# Substitutions in an antibody Fv against Vibrio GspS-beta

The target was the type II secretion system pilot lipoprotein GspS-beta from an unclassified Vibrio.

Target sequence: MTSLTRYTLLSLIAVFLFGCSGNTDKQRQIEAIAQHRATTLSNSLPIEHGPLTIMQAKAVGNSVQLMMIYNGEAASSAQQLLEGSIRYYCNNSEVKANLVHGVIYNIKLRSPRGKLLAERVITENSCAKKAE

Starting Fv, numbered sequentially along each chain: VH: QVQLVQSGAEVKKPGSSVKVSCKASGGTFGVYFISWVRQAPGQGLEYLGWILYIIDDAKYNEKFKGRVTITADKSTSTAYMELSSLRSEDTAVYYCARIDLFLLTATLFDYWGQGTMVTVSS VL: DVVMTQSPLSLPVTLGQPASISCRSSQSLVSKFGNTQLYWFQQRPGQSPRRLIYKASNRDSGVPDRFSGSGSGTDFTLKISRVEAEDVGVYYCMQSIQQSTTFGQGTKLEIK

Backbone model:
Amino acid sequence: MTSLTRYTLLSLIAVFLFGCSGNTDKQRQIEAIAQHRATTLSNSLPIEHGPLTIMQAKAVGNSVQLMMIYNGEAASSAQQLLEGSIRYYCNNSEVKANLVHGVIYNIKLRSPRGKLLAERVITENSCAKKAE
Amino acid sequence: QVQLVQSGAEVKKPGSSVKVSCKASGGTFGVYFISWVRQAPGQGLEYLGWILYIIDDAKYNEKFKGRVTITADKSTSTAYMELSSLRSEDTAVYYCARIDLFLLTATLFDYWGQGTMVTVSS
Amino acid sequence: DVVMTQSPLSLPVTLGQPASISCRSSQSLVSKFGNTQLYWFQQRPGQSPRRLIYKASNRDSGVPDRFSGSGSGTDFTLKISRVEAEDVGVYYCMQSIQQSTTFGQGTKLEIK
Repeated sequence: MTSLTRYTLLSLIAVFLFGCSGNTDKQRQIEAIAQHRATTLSNSLPIEHGPLTIMQAKAVGNSVQLMMIYNGEAASSAQQLLEGSIRYYCNNSEVKANLVHGVIYNIKLRSPRGKLLAERVITENSCAKKAE
Repeated sequence: QVQLVQSGAEVKKPGSSVKVSCKASGGTFGVYFISWVRQAPGQGLEYLGWILYIIDDAKYNEKFKGRVTITADKSTSTAYMELSSLRSEDTAVYYCARIDLFLLTATLFDYWGQGTMVTVSS
Repeated sequence: DVVMTQSPLSLPVTLGQPASISCRSSQSLVSKFGNTQLYWFQQRPGQSPRRLIYKASNRDSGVPDRFSGSGSGTDFTLKISRVEAEDVGVYYCMQSIQQSTTFGQGTKLEIK
């Protein structure tokens, strides 16, 4: 009883540990894609256009994080701008390819003084919903 | 992939107005900014203004203050430039341009419409 | 208003030789974020304009590396290291500081 039970329990633990190995390799690949994207974008930053400045791009895990400054007249415009833009992100072929690979995008719009005005996480699933 | 297609040439009388359209072909209007630029025959480029169309925020060159209006129709992916109180000096080719700022691409391109000739004559 | 002044206005060049176009602004084009808001455009005969250079010195995608931009503050230069026949056209500098936009007068590049 006791030795068979220990042997069975060790088997189950080993199976779970080895099963996670394949997910870890895929996760590492996704993080490498995110890092490459963030580095490529960072080479052109900052970029200013009208009331928008794209200040920073960095990778955090599987996420490409973008920090932008919005210097428009009303804070509610930043959220409207970000939400209204989602379908165009989702229809961009480069972004779609990265989303399909498991990369996500996190876009933060801040005021010039640093207040967070709007934030949106973009995933493959959230793009399917935004087709509405 | 995206092309900007402008409305056709127009002949106008002094004192009237003109409205030029600019449509993103291919079904995607994925820009923050549509800019309008004109070029009189044999002359250089002159900036009119831009619209951040998603929030209907427009800015204008002060030279044209009160005469130019830039708008957009999101349902048709079309931007418009209207110039009023036309004079012979407004005879020019009018261009729309889209600047692909969107954040998440590795490439920075501008896209220009083919131009719209507006002739103002009596 | 920011005034943009180009020189020369006419630039005849022999094929294969370098070309240089100057642009001067009436005020600094360095933004509060440290960006130089200076752009170069090319307009080939009968065509719409095309951006070549953004932020004074960065080439747009697909622009040949014989084009280079330099300068800071108020004085800027566009260089073509070896002029080719397809480079014929008018070149414009443009400023975009503080949501204001103006073009230079243009420089017409011709093959002599």

All structures and effects here were computed rather than measured, with each outcome resting on a structure prediction model's assessment of the interface.

## Round 1

The model suggested that heavy L101F, in CDR-H3, left affinity higher than before. Leucine had rested against target His49, whereas phenylalanine also reached Ile47, Leu52 and Ile54. The broader ring probably covered this largely hydrophobic patch more fully. This design became the reference.

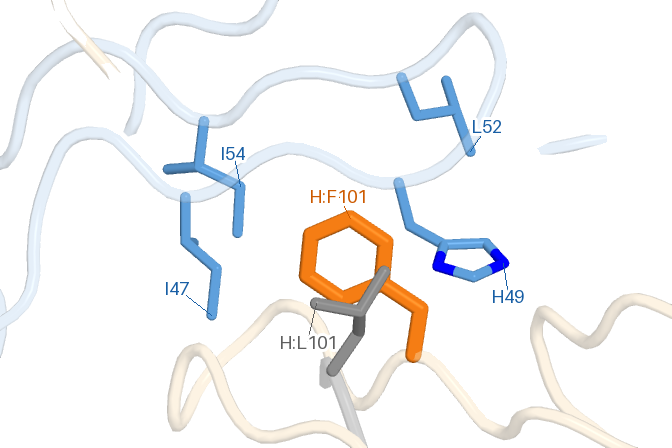
Heavy L101F, with the old side chain gray, the new one orange, and target Ile47, His49, Leu52 and Ile54 blue. In every panel, a dashed line is a polar contact in that particular model; the description keeps to bonds found in a majority of the models.

## Round 2

Swapping in light F33H, in CDR-L1, was predicted to leave an about equally good binder. Histidine kept the contacts with target Thr53, Met55 and Ile69 but gave up Glu48. A smaller, more polar ring apparently sufficed, and the reference stayed.

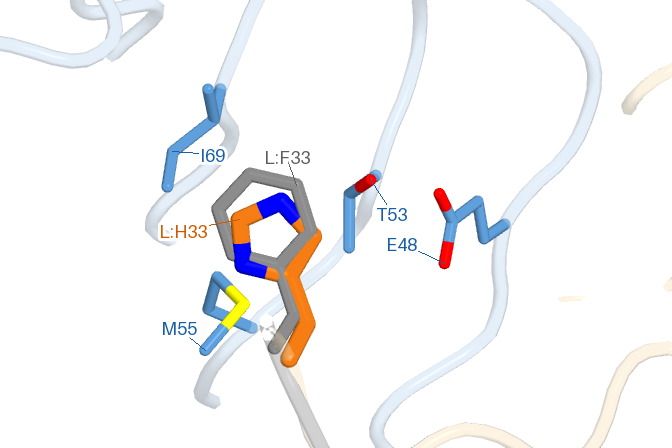
Light F33H beside target Glu48, Thr53, Met55 and Ile69.

## Round 3

Here heavy F33I and light Y54P were examined, and predicted binding was greatly diminished. In CDR-H1, Phe33 had spanned target His49, Pro51 and Leu52; isoleucine met only Pro51. Light position 54, in the framework, had no steady target contact either way, though proline could have strained the backbone. The pose shifted, and heavy Phe101 lost target Ile47 and Ile54. Neither substitution was kept.

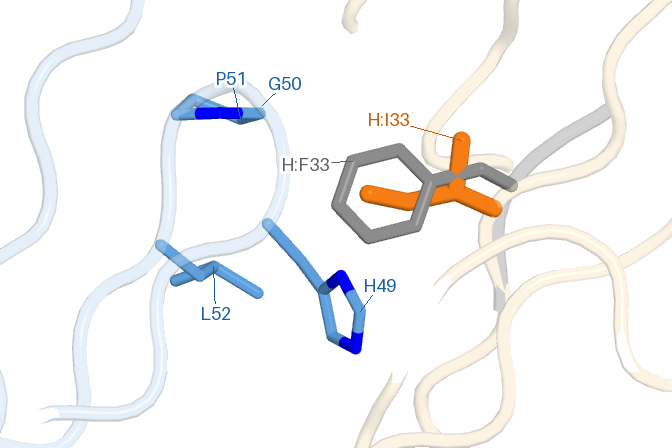
Heavy F33I beside target His49, Gly50, Pro51 and Leu52.

## Round 4

Heavy I55A with light F33L was unfavorable in the model. In CDR-H2, Ile55 had nestled among target Tyr70, Ala74, Ser77, Gln80 and Leu81, a surface alanine hardly reached. Light Leu33 kept target Glu48 and Met55 but traded Thr53 and Ile69 for Pro46. Either loss of coverage could have mattered, and the reference stood.

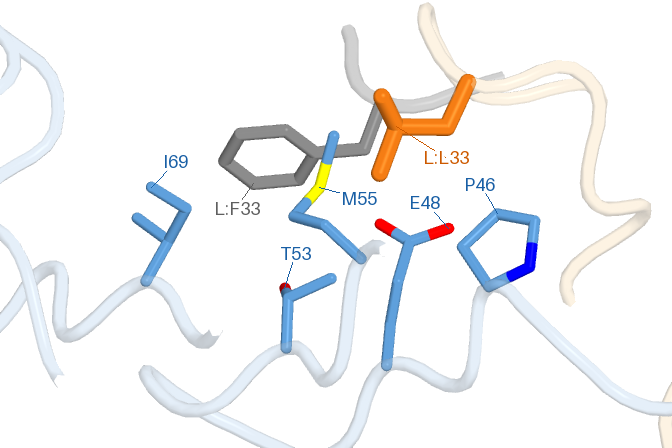
Light F33L with target Pro46, Glu48, Thr53, Met55 and Ile69.

## Round 5

The model put affinity far lower with heavy V31M and L52F. At heavy position 31, in CDR-H1, methionine left target Leu81 for Ser85 and Tyr88. Heavy Phe52, in CDR-H2, touched target Leu52 and Leu81 just as leucine had. The added bulk may have fitted poorly, but the contacts did not explain so large a drop. The pair was discarded.

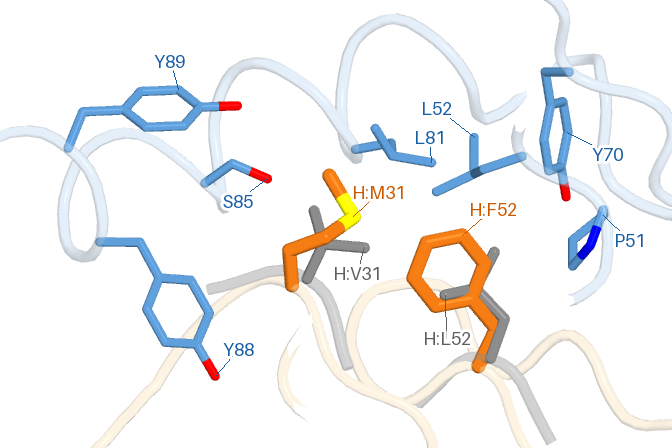
Heavy V31M and L52F near target Leu52, Leu81, Ser85 and Tyr88.

## Round 6

Introducing heavy F29L and light S31D gave a much weaker predicted binder. Heavy Phe29, in CDR-H1, had leaned on target Arg87, while leucine only grazed Tyr88. Light Ser31, in CDR-L1, had hydrogen-bonded to target Glu48; aspartate lost that bond, plausibly because the carboxylates repelled each other. The pose also shifted, and neither substitution was retained.

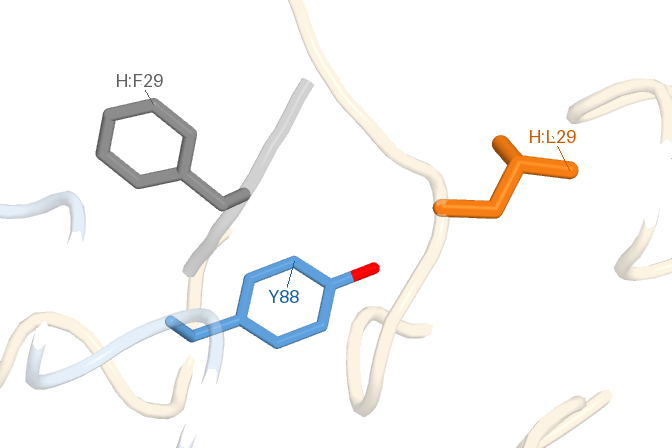
Heavy F29L near target Tyr88, with the old binder laid onto the new pose.

## Round 7

Next came heavy T105F with light Y54R, and modelled binding was enhanced. In CDR-H3, Thr105 had only skimmed target Leu41, Glu94 and Val95. Phenylalanine settled against Tyr89, Asn92 and Val95, and the backbone of heavy Leu104 gained a hydrogen bond to target Tyr89. Light Arg54 merely brushed target Ile47, where tyrosine had made no steady contact. The ring seemed the likelier contributor, although neither substitution was tested alone. Both entered the reference.

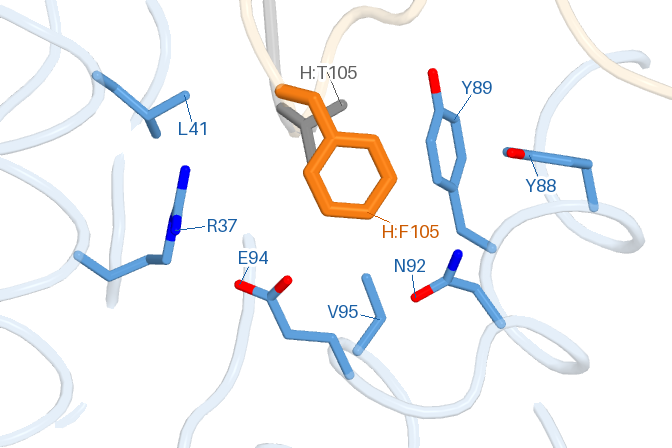
Heavy T105F among target Leu41, Tyr89, Asn92, Glu94 and Val95.

## Round 8

Heavy F101D was computed to be strongly unfavorable. The ring's contacts with target Ile47, His49, Leu52 and Ile54 gave way to glancing ones with His49 and Tyr88. A short, charged side chain presumably could neither fill this greasy patch nor shed its water cheaply. The reference kept phenylalanine.

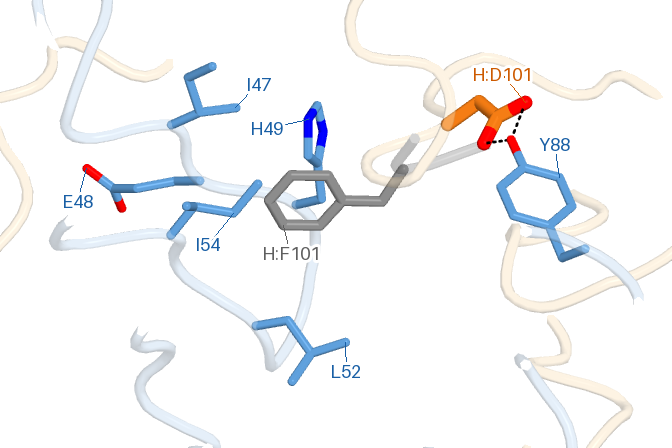
Heavy F101D with target Ile47, His49, Leu52, Ile54 and Tyr88.

## Round 9

The model suggested that heavy I55L with heavy F105L lowered affinity. Heavy Leu55 kept most of isoleucine's neighbors but lost target Gln80. Heavy Leu105 held only target Asn92, releasing Tyr89 and Val95. That fitted a preference for a ring at heavy 105, without separating the two effects. The reference was unchanged.

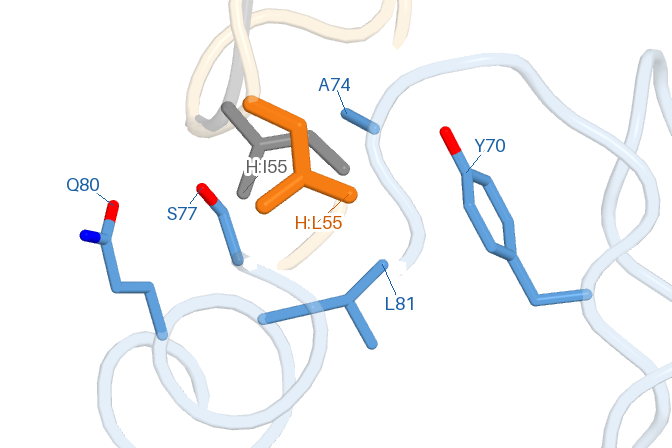
Heavy I55L beside target Tyr70, Ala74, Ser77, Gln80 and Leu81.

## Round 10

Swapping in heavy I99M and F102W, both in CDR-H3, was predicted to leave a far weaker binder. Methionine touched target His49, as isoleucine had. Heavy Phe102 had lain against target Tyr88, and tryptophan extended to Leu52, Met68, Leu81, Leu82 and Ser85 as well. However, heavy Leu103 lost target Ile54 and Met68. The indole may have displaced its neighbor, or methionine may have suited the loop poorly. Both were dropped.

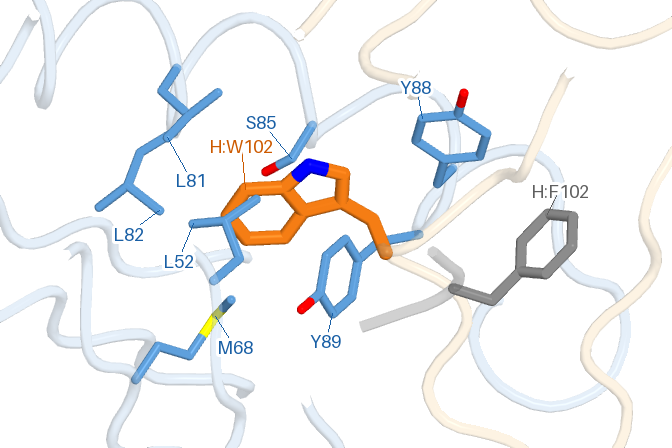
Heavy F102W among target Leu52, Met68, Leu81, Leu82, Ser85 and Tyr88.

## Round 11

Heavy I99T was examined alone, and it sharply diminished predicted binding. Threonine still met target His49, but heavy Leu104 lost its backbone hydrogen bond to target Tyr89, and heavy Phe105 slipped off that same ring. Isoleucine, which stayed in the reference, perhaps supported the shape of CDR-H3 in a way the smaller, polar residue could not.

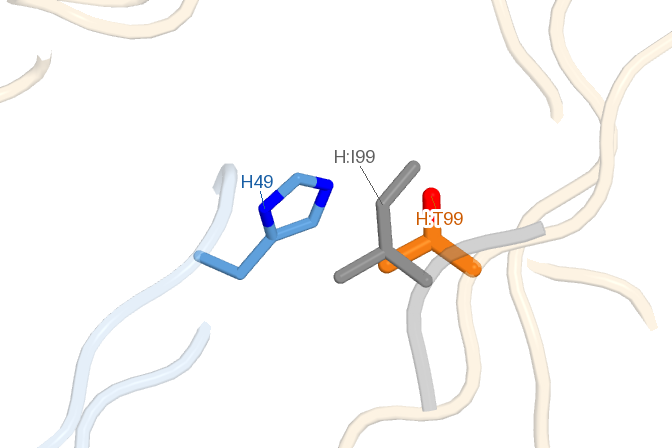
Heavy I99T next to target His49.

## Round 12

Heavy T28Y with light Q99L had essentially no predicted effect. Heavy position 28, in CDR-H1, contacted target Tyr88 with either side chain. In CDR-L3, leucine preserved the contacts with target Gly50 and Pro51 but lost glutamine's hydrogen bond to the Asn71 backbone. That bond seemed dispensable, unless the tyrosine compensated. Neither substitution was carried forward.

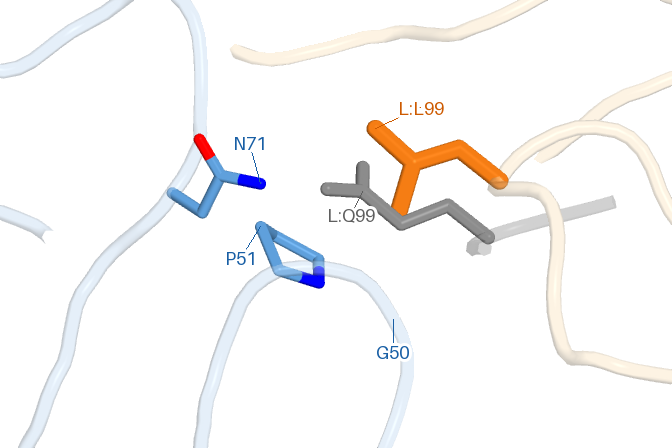
Light Q99L beside target Gly50, Pro51 and Asn71.

## Round 13

In the model, heavy I55T left affinity about where it was. Threonine gave up target Ala74 and Gln80, stayed against Ser77 and Leu81, and hydrogen-bonded to Tyr70. On this partly polar surface, the hydroxyl may have made up for the lost packing. The reference retained isoleucine.

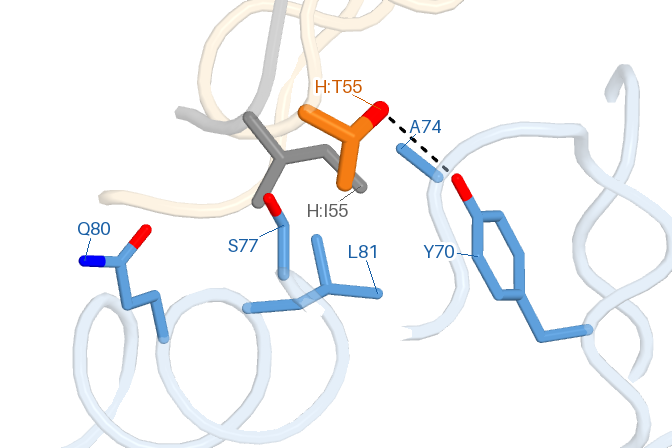
Heavy I55T with target Tyr70, Ala74, Ser77, Gln80 and Leu81.

## Round 14

Introducing heavy L103I and light S31H gave a binder of similar predicted strength. In CDR-H3, isoleucine exchanged target Ile54 for Ile107, keeping Met68 and the backbone hydrogen bond to Tyr89. Light His31 preserved serine's hydrogen bond to target Glu48 and also lay against that residue. Both substitutions appeared to conserve the local chemistry, and the reference stood.

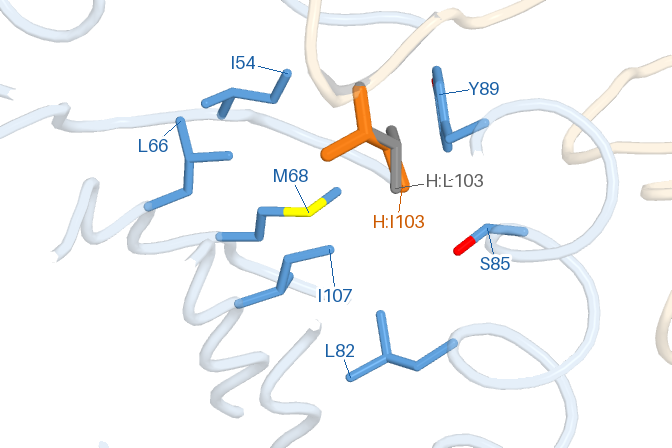
Heavy L103I near target Ile54, Met68, Tyr89 and Ile107.

## Round 15

Here heavy F29G was paired with heavy L103I, and predicted binding was enhanced. Glycine gave up phenylalanine's contact with target Arg87 and came only marginally within reach of Gly84 and Tyr88. Heavy Ile103 again traded target Ile54 for Ile107, while heavy Phe101 gained target Met68. Since L103I had been part of a neutral pair, a more flexible CDR-H1 may have helped, but glycine was never tested alone and the contacts offered no clear explanation. Both substitutions were kept.

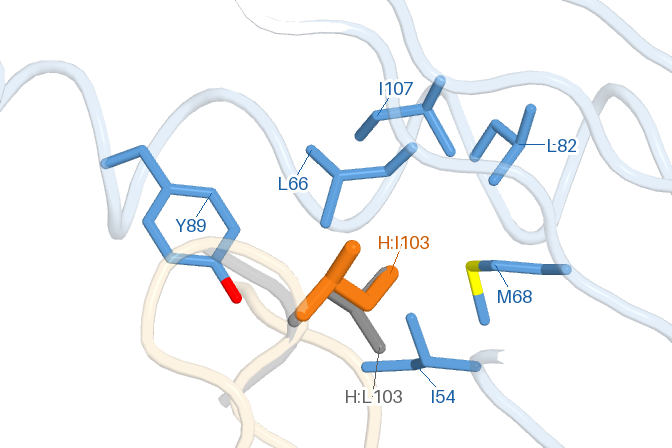
Heavy L103I among target Ile54, Leu66, Met68, Leu82, Tyr89 and Ile107.

## The resulting design

The round 15 design was the best overall, and was predicted to be far better than the start. It carried heavy F29G, L101F, L103I and T105F, with light Y54R.

Final Fv: VH: QVQLVQSGAEVKKPGSSVKVSCKASGGTGGVYFISWVRQAPGQGLEYLGWILYIIDDAKYNEKFKGRVTITADKSTSTAYMELSSLRSEDTAVYYCARIDFFILFATLFDYWGQGTMVTVSS VL: DVVMTQSPLSLPVTLGQPASISCRSSQSLVSKFGNTQLYWFQQRPGQSPRRLIRKASNRDSGVPDRFSGSGSGTDFTLKISRVEAEDVGVYYCMQSIQQSTTFGQGTKLEIK

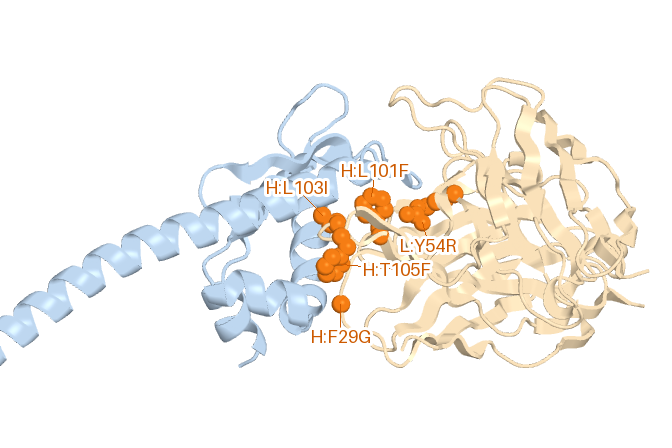
The final complex, with the target pale blue, the binder pale orange, and side chains that differ from the start as orange spheres.

## What the predictions favored

The predictions favored a hydrophobic CDR-H3. The clearest preference was for phenylalanine at heavy 101, over target Ile47, His49, Leu52 and Ile54. The best design also had isoleucine at heavy 99, phenylalanine at heavy 102 and 105, and aliphatic residues at heavy 103 and 104 whose backbones hydrogen-bonded to target Tyr89.

Around that loop, the favored designs kept a ring at heavy 33 over target Pro51, and modest aliphatic residues at heavy 31 and 52 beside target Leu81. Heavy 55 accepted isoleucine or threonine, light 33 phenylalanine or histidine, and light 31 serine or, in one pairing, histidine as a hydrogen-bond partner for target Glu48.

The model argued most directly against aspartate at heavy 101 and threonine at heavy 99. Paired substitutions also cast doubt on an acid facing target Glu48, proline at light 54, extra bulk at heavy 31, 52 or 102, and loss of the rings at heavy 33 and 105.